Engineer: The target is a DUF1795 domain-containing protein from a candidate division Zixibacteria bacterium: MVETNNQFVLRLPEGWEDQTAYTFMGPEVNGQRHMLNLVIDRNLSDTDLREFALDRIQPLQDALAGIETLKEEERSLPSGVAAYEWVYKWVPAPGQVIFKKNLYLIIGKQGYTFAATFTKQTFKTIGVEVDRMIESFVPGE

The starting design is an 81-residue minibinder: SREELIKEFERFLEDVEKAAEKIPDPKRRRIFLRKIRIVLLEWSGFSQFAGKLSEELMEFLVTEFLERLRKYVERIAKKLQ

How does it sit?

Analyst: None of these binders has been made or assayed, so all structures and binding effects are predictions. Helix 2 supplies most of the interface. Its I38 and V39 rest against the target helix around L60, E42 forms a salt bridge with target K100, F46 lies among target Y88, W90 and I98, and F49 meets the target strands around H34 and F118. Helix 3 adds contacts around target D62 to L64.

Engineer: What does R34A do?

Analyst: Predicted affinity stays about the same, so the starting design remains the template. On helix 2, R34 pairs with target D55 but also sits near the positive target R56. Alanine removes both an attraction and a repulsion, which may cancel.

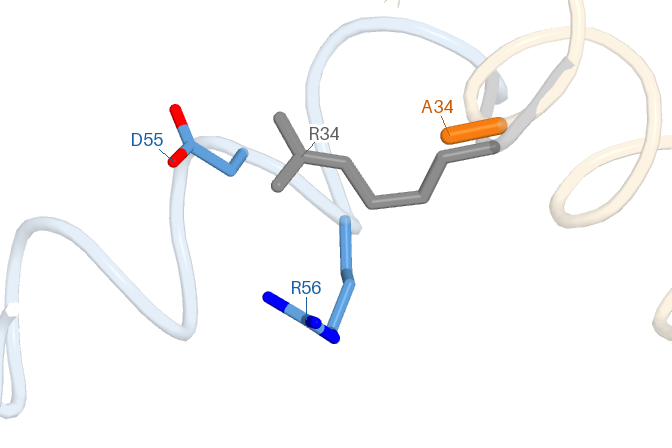
R34A beside target D55 and R56, with the old side chain gray, the new one orange and target residues blue. The close-ups each come from a single predicted structure, whose polar contacts are dashed; some don't hold up in repeat predictions, and the text doesn't count them.

Engineer: And R68V, on helix 3?

Analyst: It is expected to leave binding essentially unchanged and is not kept. Arginine only grazes target A63, A65 and P92, and valine still brushes A63. Binder R37 loses its contact with target Q19, at no evident cost.

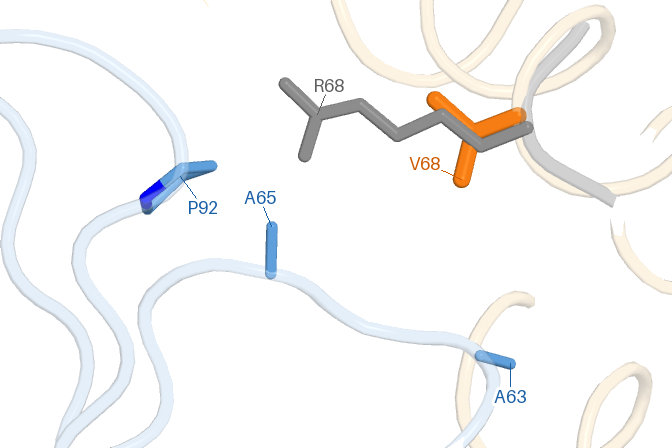
R68V with target A63, A65 and P92.

Engineer: What about S54A?

Analyst: This swap is predicted to strengthen binding, and the mutant becomes the template. Position 54 lies in the loop between helices 2 and 3, where neither residue holds a contact with the target. Binder R68 gains a hydrogen bond to the backbone of target A63, so the effect may be indirect.

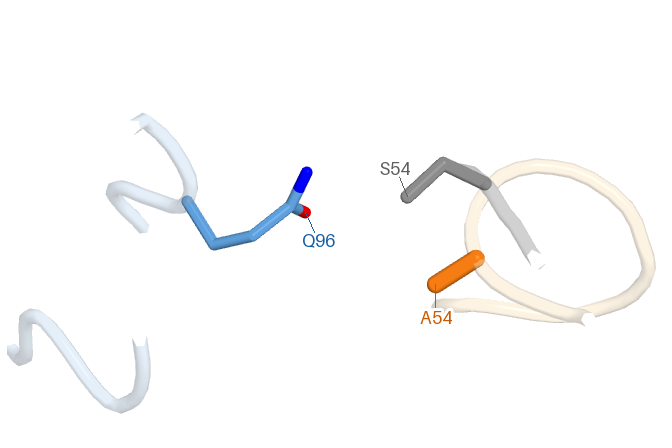
S54A with target Q96.

Engineer: How does I38V+F49W+L53I fare?

Analyst: It is expected to reduce affinity sharply, so the template stands. On helix 2, valine keeps the contacts with target R56 and L60, while tryptophan trades target H34 for I98. In the loop, isoleucine loses leucine's contact with target Q32. No single swap can take the blame from this mutant alone.

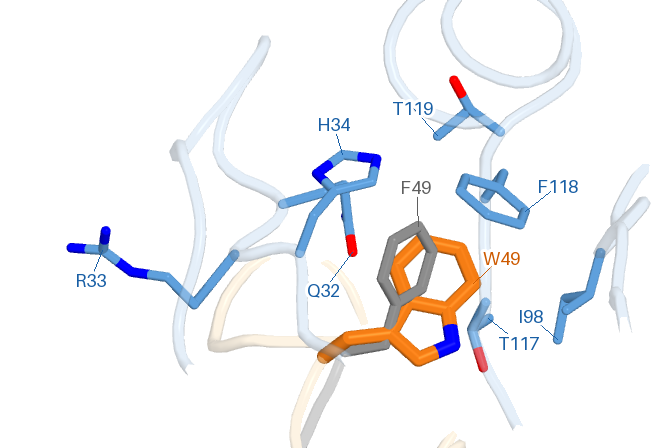
F49W in the triple mutant, with target Q32, H34, I98 and T117 to T119.

Engineer: And F49W by itself?

Analyst: That is predicted to weaken binding, though less severely, and is dropped. Tryptophan keeps phenylalanine's partners, reaches target I98, and hydrogen-bonds to the backbones of target R33 and T117. Those gains don't explain the result, but perhaps the larger ring fits with some strain.

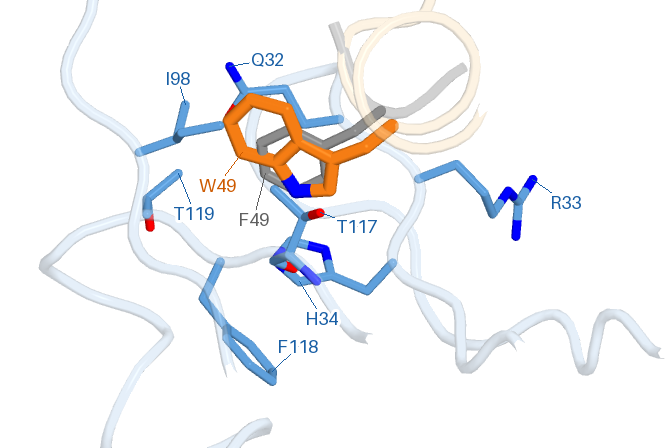
F49W alone, with target Q32 to H34, I98 and T117 to T119.

Engineer: What happens with D15N?

Analyst: No real change in affinity is expected, and the template keeps aspartate. Neither residue at this helix 1 position engages the target, which is probably why removing the charge matters little.

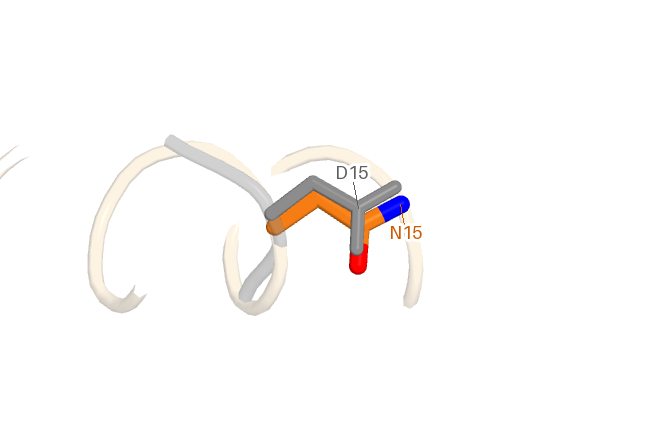
D15N, with no target residue near enough to draw.

Engineer: How about F49M?

Analyst: Methionine is expected to reduce affinity, so F49 stays. It reaches the same target residues, Q32, H34 and T117 to T119, and its backbone hydrogen-bonds to Q32. Binder Q48 gains target M25, while binder L53 loses target Q32. A flexible chain may fill this site less well than a flat, rigid ring.

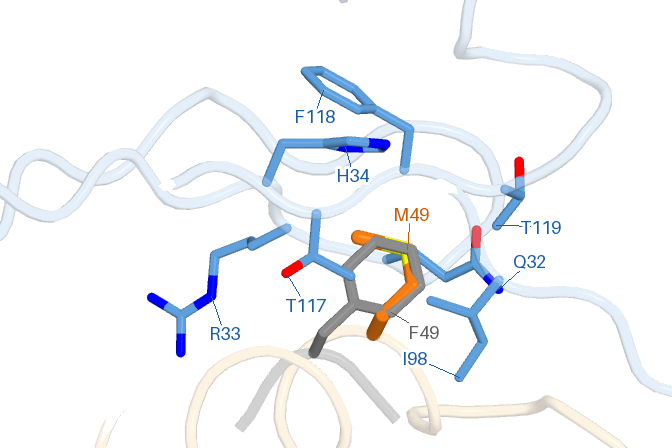
F49M with target Q32, H34 and T117 to T119.

Engineer: And F49L?

Analyst: Weaker binding is predicted here too, and the swap is set aside. Leucine retains only target T117 and F118. Binder L53 also leaves target Q32, and binder R68 loses its hydrogen bond. Taken with tryptophan and methionine, this suggests that the site selects for phenylalanine's size and shape as well as its hydrophobicity.

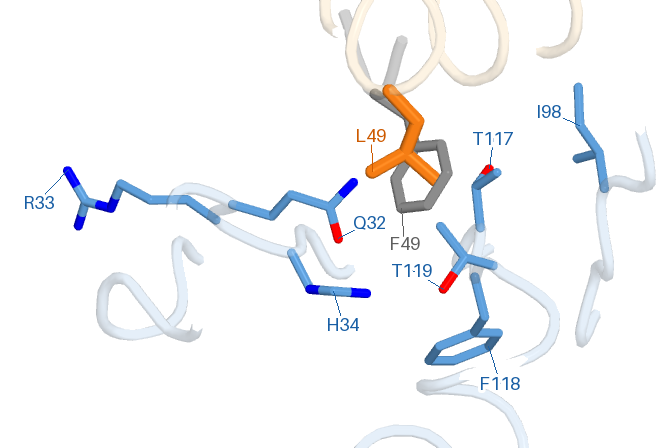
F49L with target Q32, H34 and T117 to T119.

Engineer: What does G45F do?

Analyst: It is expected to enhance affinity and joins S54A in the template. Glycine at this helix 2 position makes no lasting contact, whereas phenylalanine lies against N37, V39 and A115 on the target's strands. It probably covers a largely nonpolar patch left vacant before, and replacing glycine may also steady the helix. Binder F49 gives up target T119 along the way.

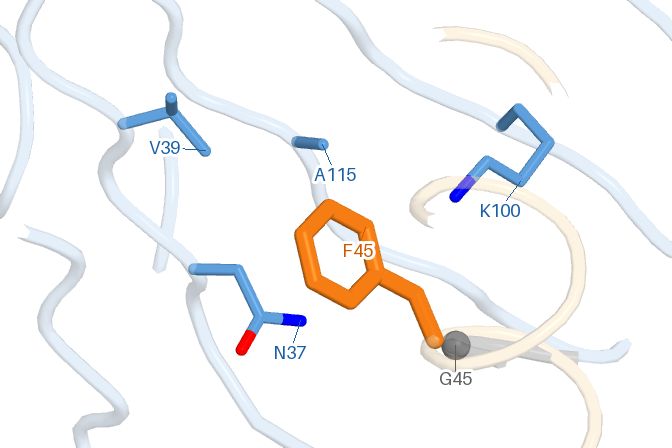
G45F with target N37, V39, K100 and A115.

Engineer: What about Y72K, on helix 3?

Analyst: Lysine is predicted to weaken binding, so tyrosine stays. The ring rests across target P59, D62 and A63. Lysine keeps A63 and hydrogen-bonds to the D62 backbone, but loses P59. Contacts shift elsewhere too, with helix 3 losing some to target L64, P92 and Q96. The broad ring may help seat that helix.

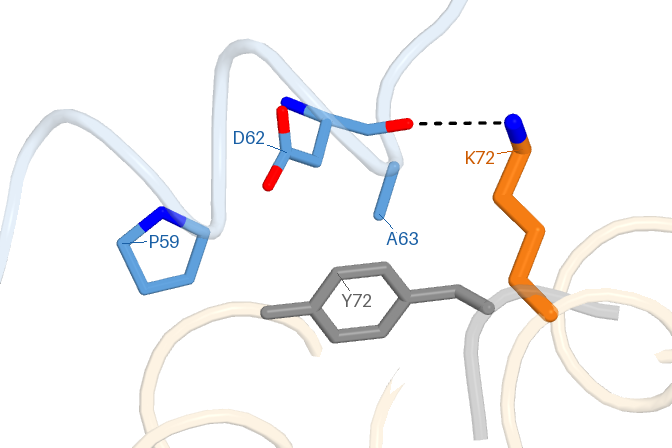
Y72K with target P59, D62 and A63.

Engineer: How does R34K+A50L+L61R compare?

Analyst: Reduced affinity is expected, and none of these swaps is kept. K34 loses the salt bridge to target D55 while staying near the like charge of target R56. L50, on helix 2, only skims the target. R61, on helix 3, trades leucine's packing against target P92 for a hydrogen bond to its backbone. The uncompensated repulsion is a plausible cause, but it isn't isolated.

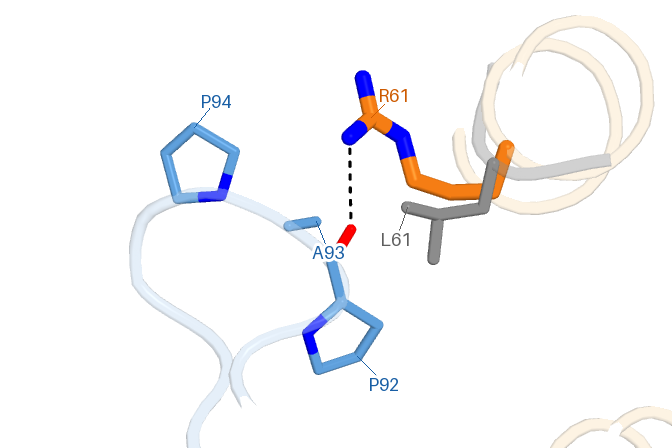
L61R with target P92, A93 and P94.

Engineer: And R37Y+I38V+F49A?

Analyst: This mutant is predicted to weaken binding greatly, leaving the template as it is. Y37 loses arginine's hydrogen bond to target Q19, V38 no longer reaches target P59 and L60, and A49 gives up target H34 and F118. Binder F45 also slips off target A115. Thinning the contacts all along helix 2 probably accounts for the drop.

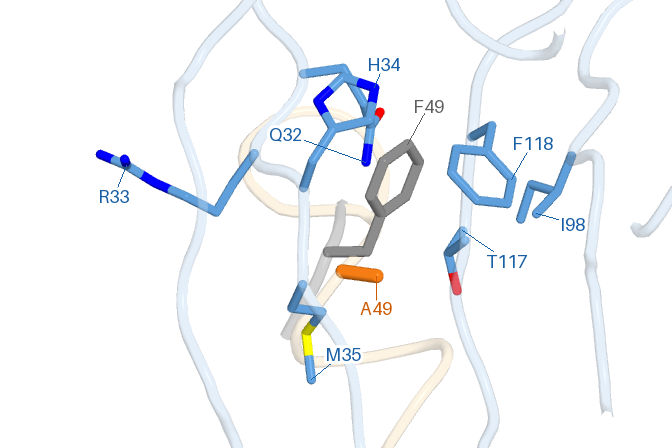
F49A with target Q32 to M35, I98, T117 and F118.

Engineer: What comes of E56A?

Analyst: Modelled affinity holds about level, and the swap is not adopted. Neither glutamate nor alanine at this spot early in helix 3 keeps in contact with the target.

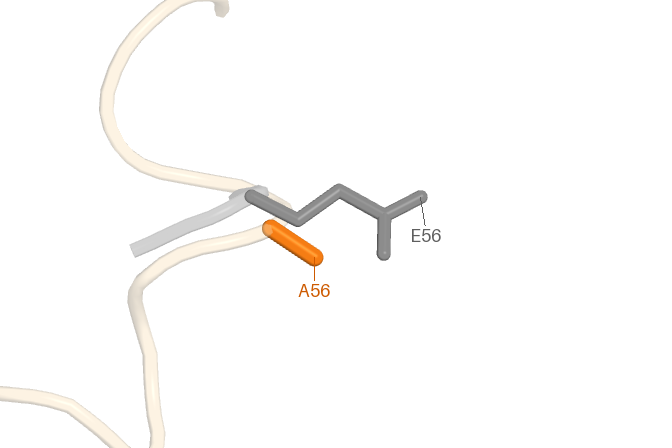
E56A, with no target residue close enough to show.

Engineer: What about K52G+L61I+T63S?

Analyst: Together they are expected to enhance affinity, and all three enter the template. In the loop, G52 makes a new backbone-to-backbone hydrogen bond with target G31, perhaps helped by glycine's flexibility. On helix 3, I61 keeps leucine's contacts with target P92 and A93, and position 63 stays off the interface. Binder F46 gains target P92, and binder F60 gains target A93. The credit can't be divided among the swaps.

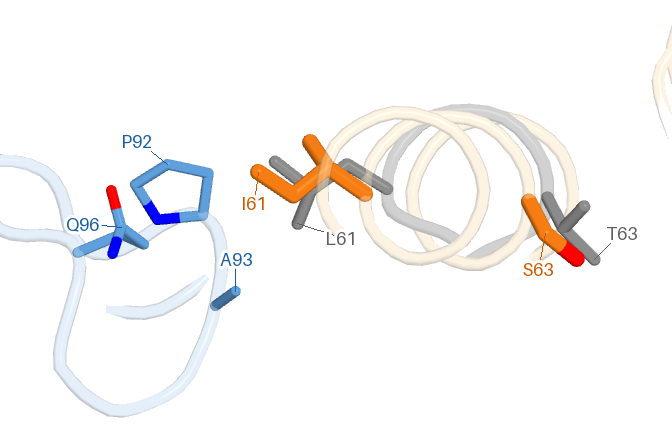
L61I and T63S with target P92, A93 and Q96.

Engineer: And W43F, on helix 2?

Analyst: Phenylalanine is predicted to strengthen binding and is carried forward. Both rings lean on target W90. Binder V39 gains contact with target L60, although the hydrogen bond from binder G52 disappears. The smaller ring may let the helix settle better, but the contacts only hint at that.

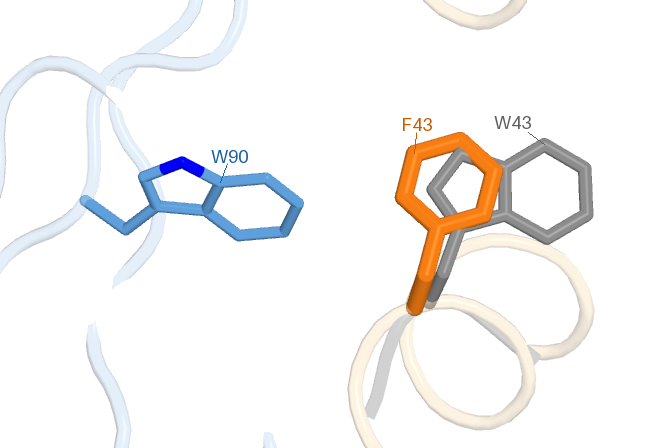
W43F with target W90.

Engineer: How does F45E do?

Analyst: A large reduction in affinity is expected, so F45 stays. Glutamate keeps target N37 and forms a salt bridge with target K100, but abandons target V39 and A115. Other helix 2 residues lose target A63, W90 and P92, despite some gains elsewhere. The new charge pair apparently cannot repay the lost nonpolar contact and the cost of partly burying a carboxylate.

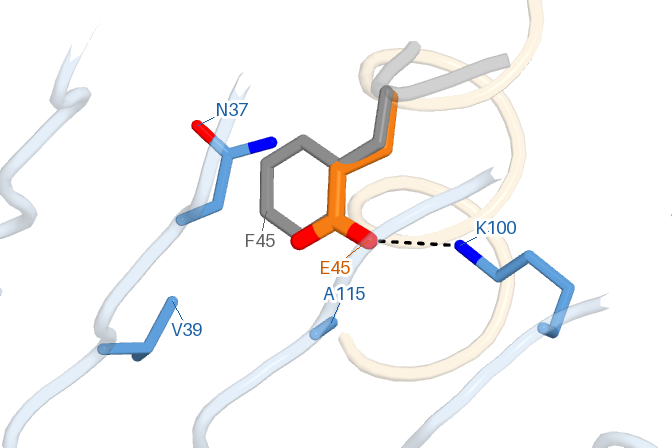
F45E with target N37, V39, K100 and A115.

Engineer: And F12L?

Analyst: Binding is predicted to be much the same, and the template keeps F12. This helix 1 position stays clear of the target with either residue. The bond between binder G52 and target G31 returns without evident benefit, suggesting that it counts for little alone.

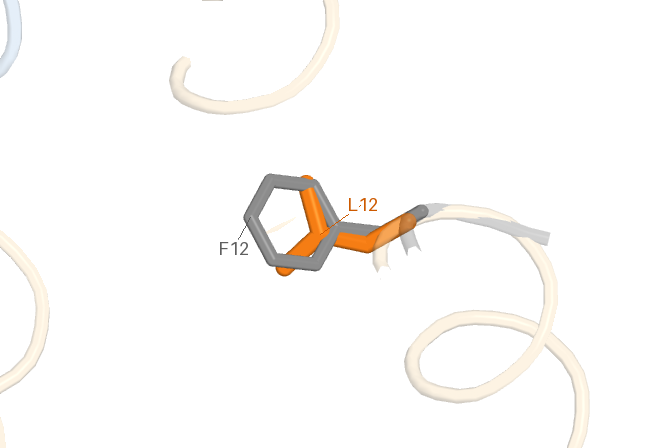
F12L, with no target residue within drawing range.

Engineer: Which design comes out best overall?

Analyst: The one carrying W43F+G45F+K52G+S54A+L61I+T63S. It is predicted to bind far more strongly than the starting design, with a confidently modelled interface.

Its sequence is: SREELIKEFERFLEDVEKAAEKIPDPKRRRIFLRKIRIVLLEFSFFSQFAGGLAEELMEFIVSEFLERLRKYVERIAKKLQ

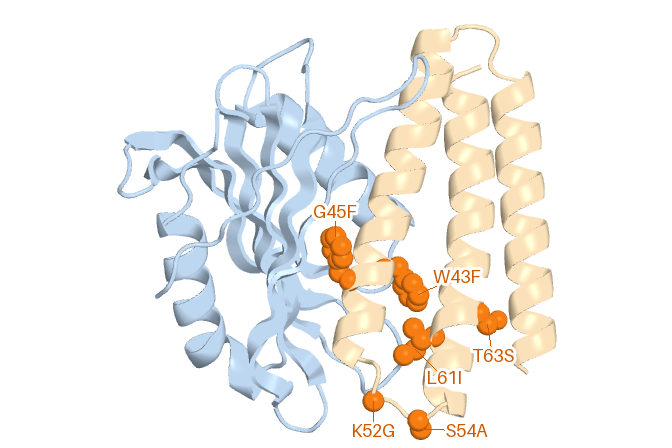
The final complex, with the target pale blue, the binder pale orange and side chains that differ from the start as orange spheres.

Engineer: So what does this target want from a binder?

Analyst: The predictions favor a helix 2 rich in phenylalanine. Binder F45 covers target N37, V39 and A115, binder F43 and F46 meet target W90, and binder F49 fits against target Q32, H34, T117 and F118. Alongside them, the binder's aliphatic I38 and V39 cover target P59 and L60, and its E42 pairs with target K100, though no single swap probes those three or F46. On helix 3, the favored design has an aliphatic residue at 61 beside target P92 and A93, and tyrosine at 72 against the target helix. Its loop has small residues at 52 and 54.

The predictions argue against glutamate or glycine at binder position 45, lysine at 72, and tryptophan, methionine or leucine at 49. They also prefer phenylalanine to the bulkier tryptophan at 43. Where a well-fitting ring is replaced, an added hydrogen bond or salt bridge is not expected to make up for it.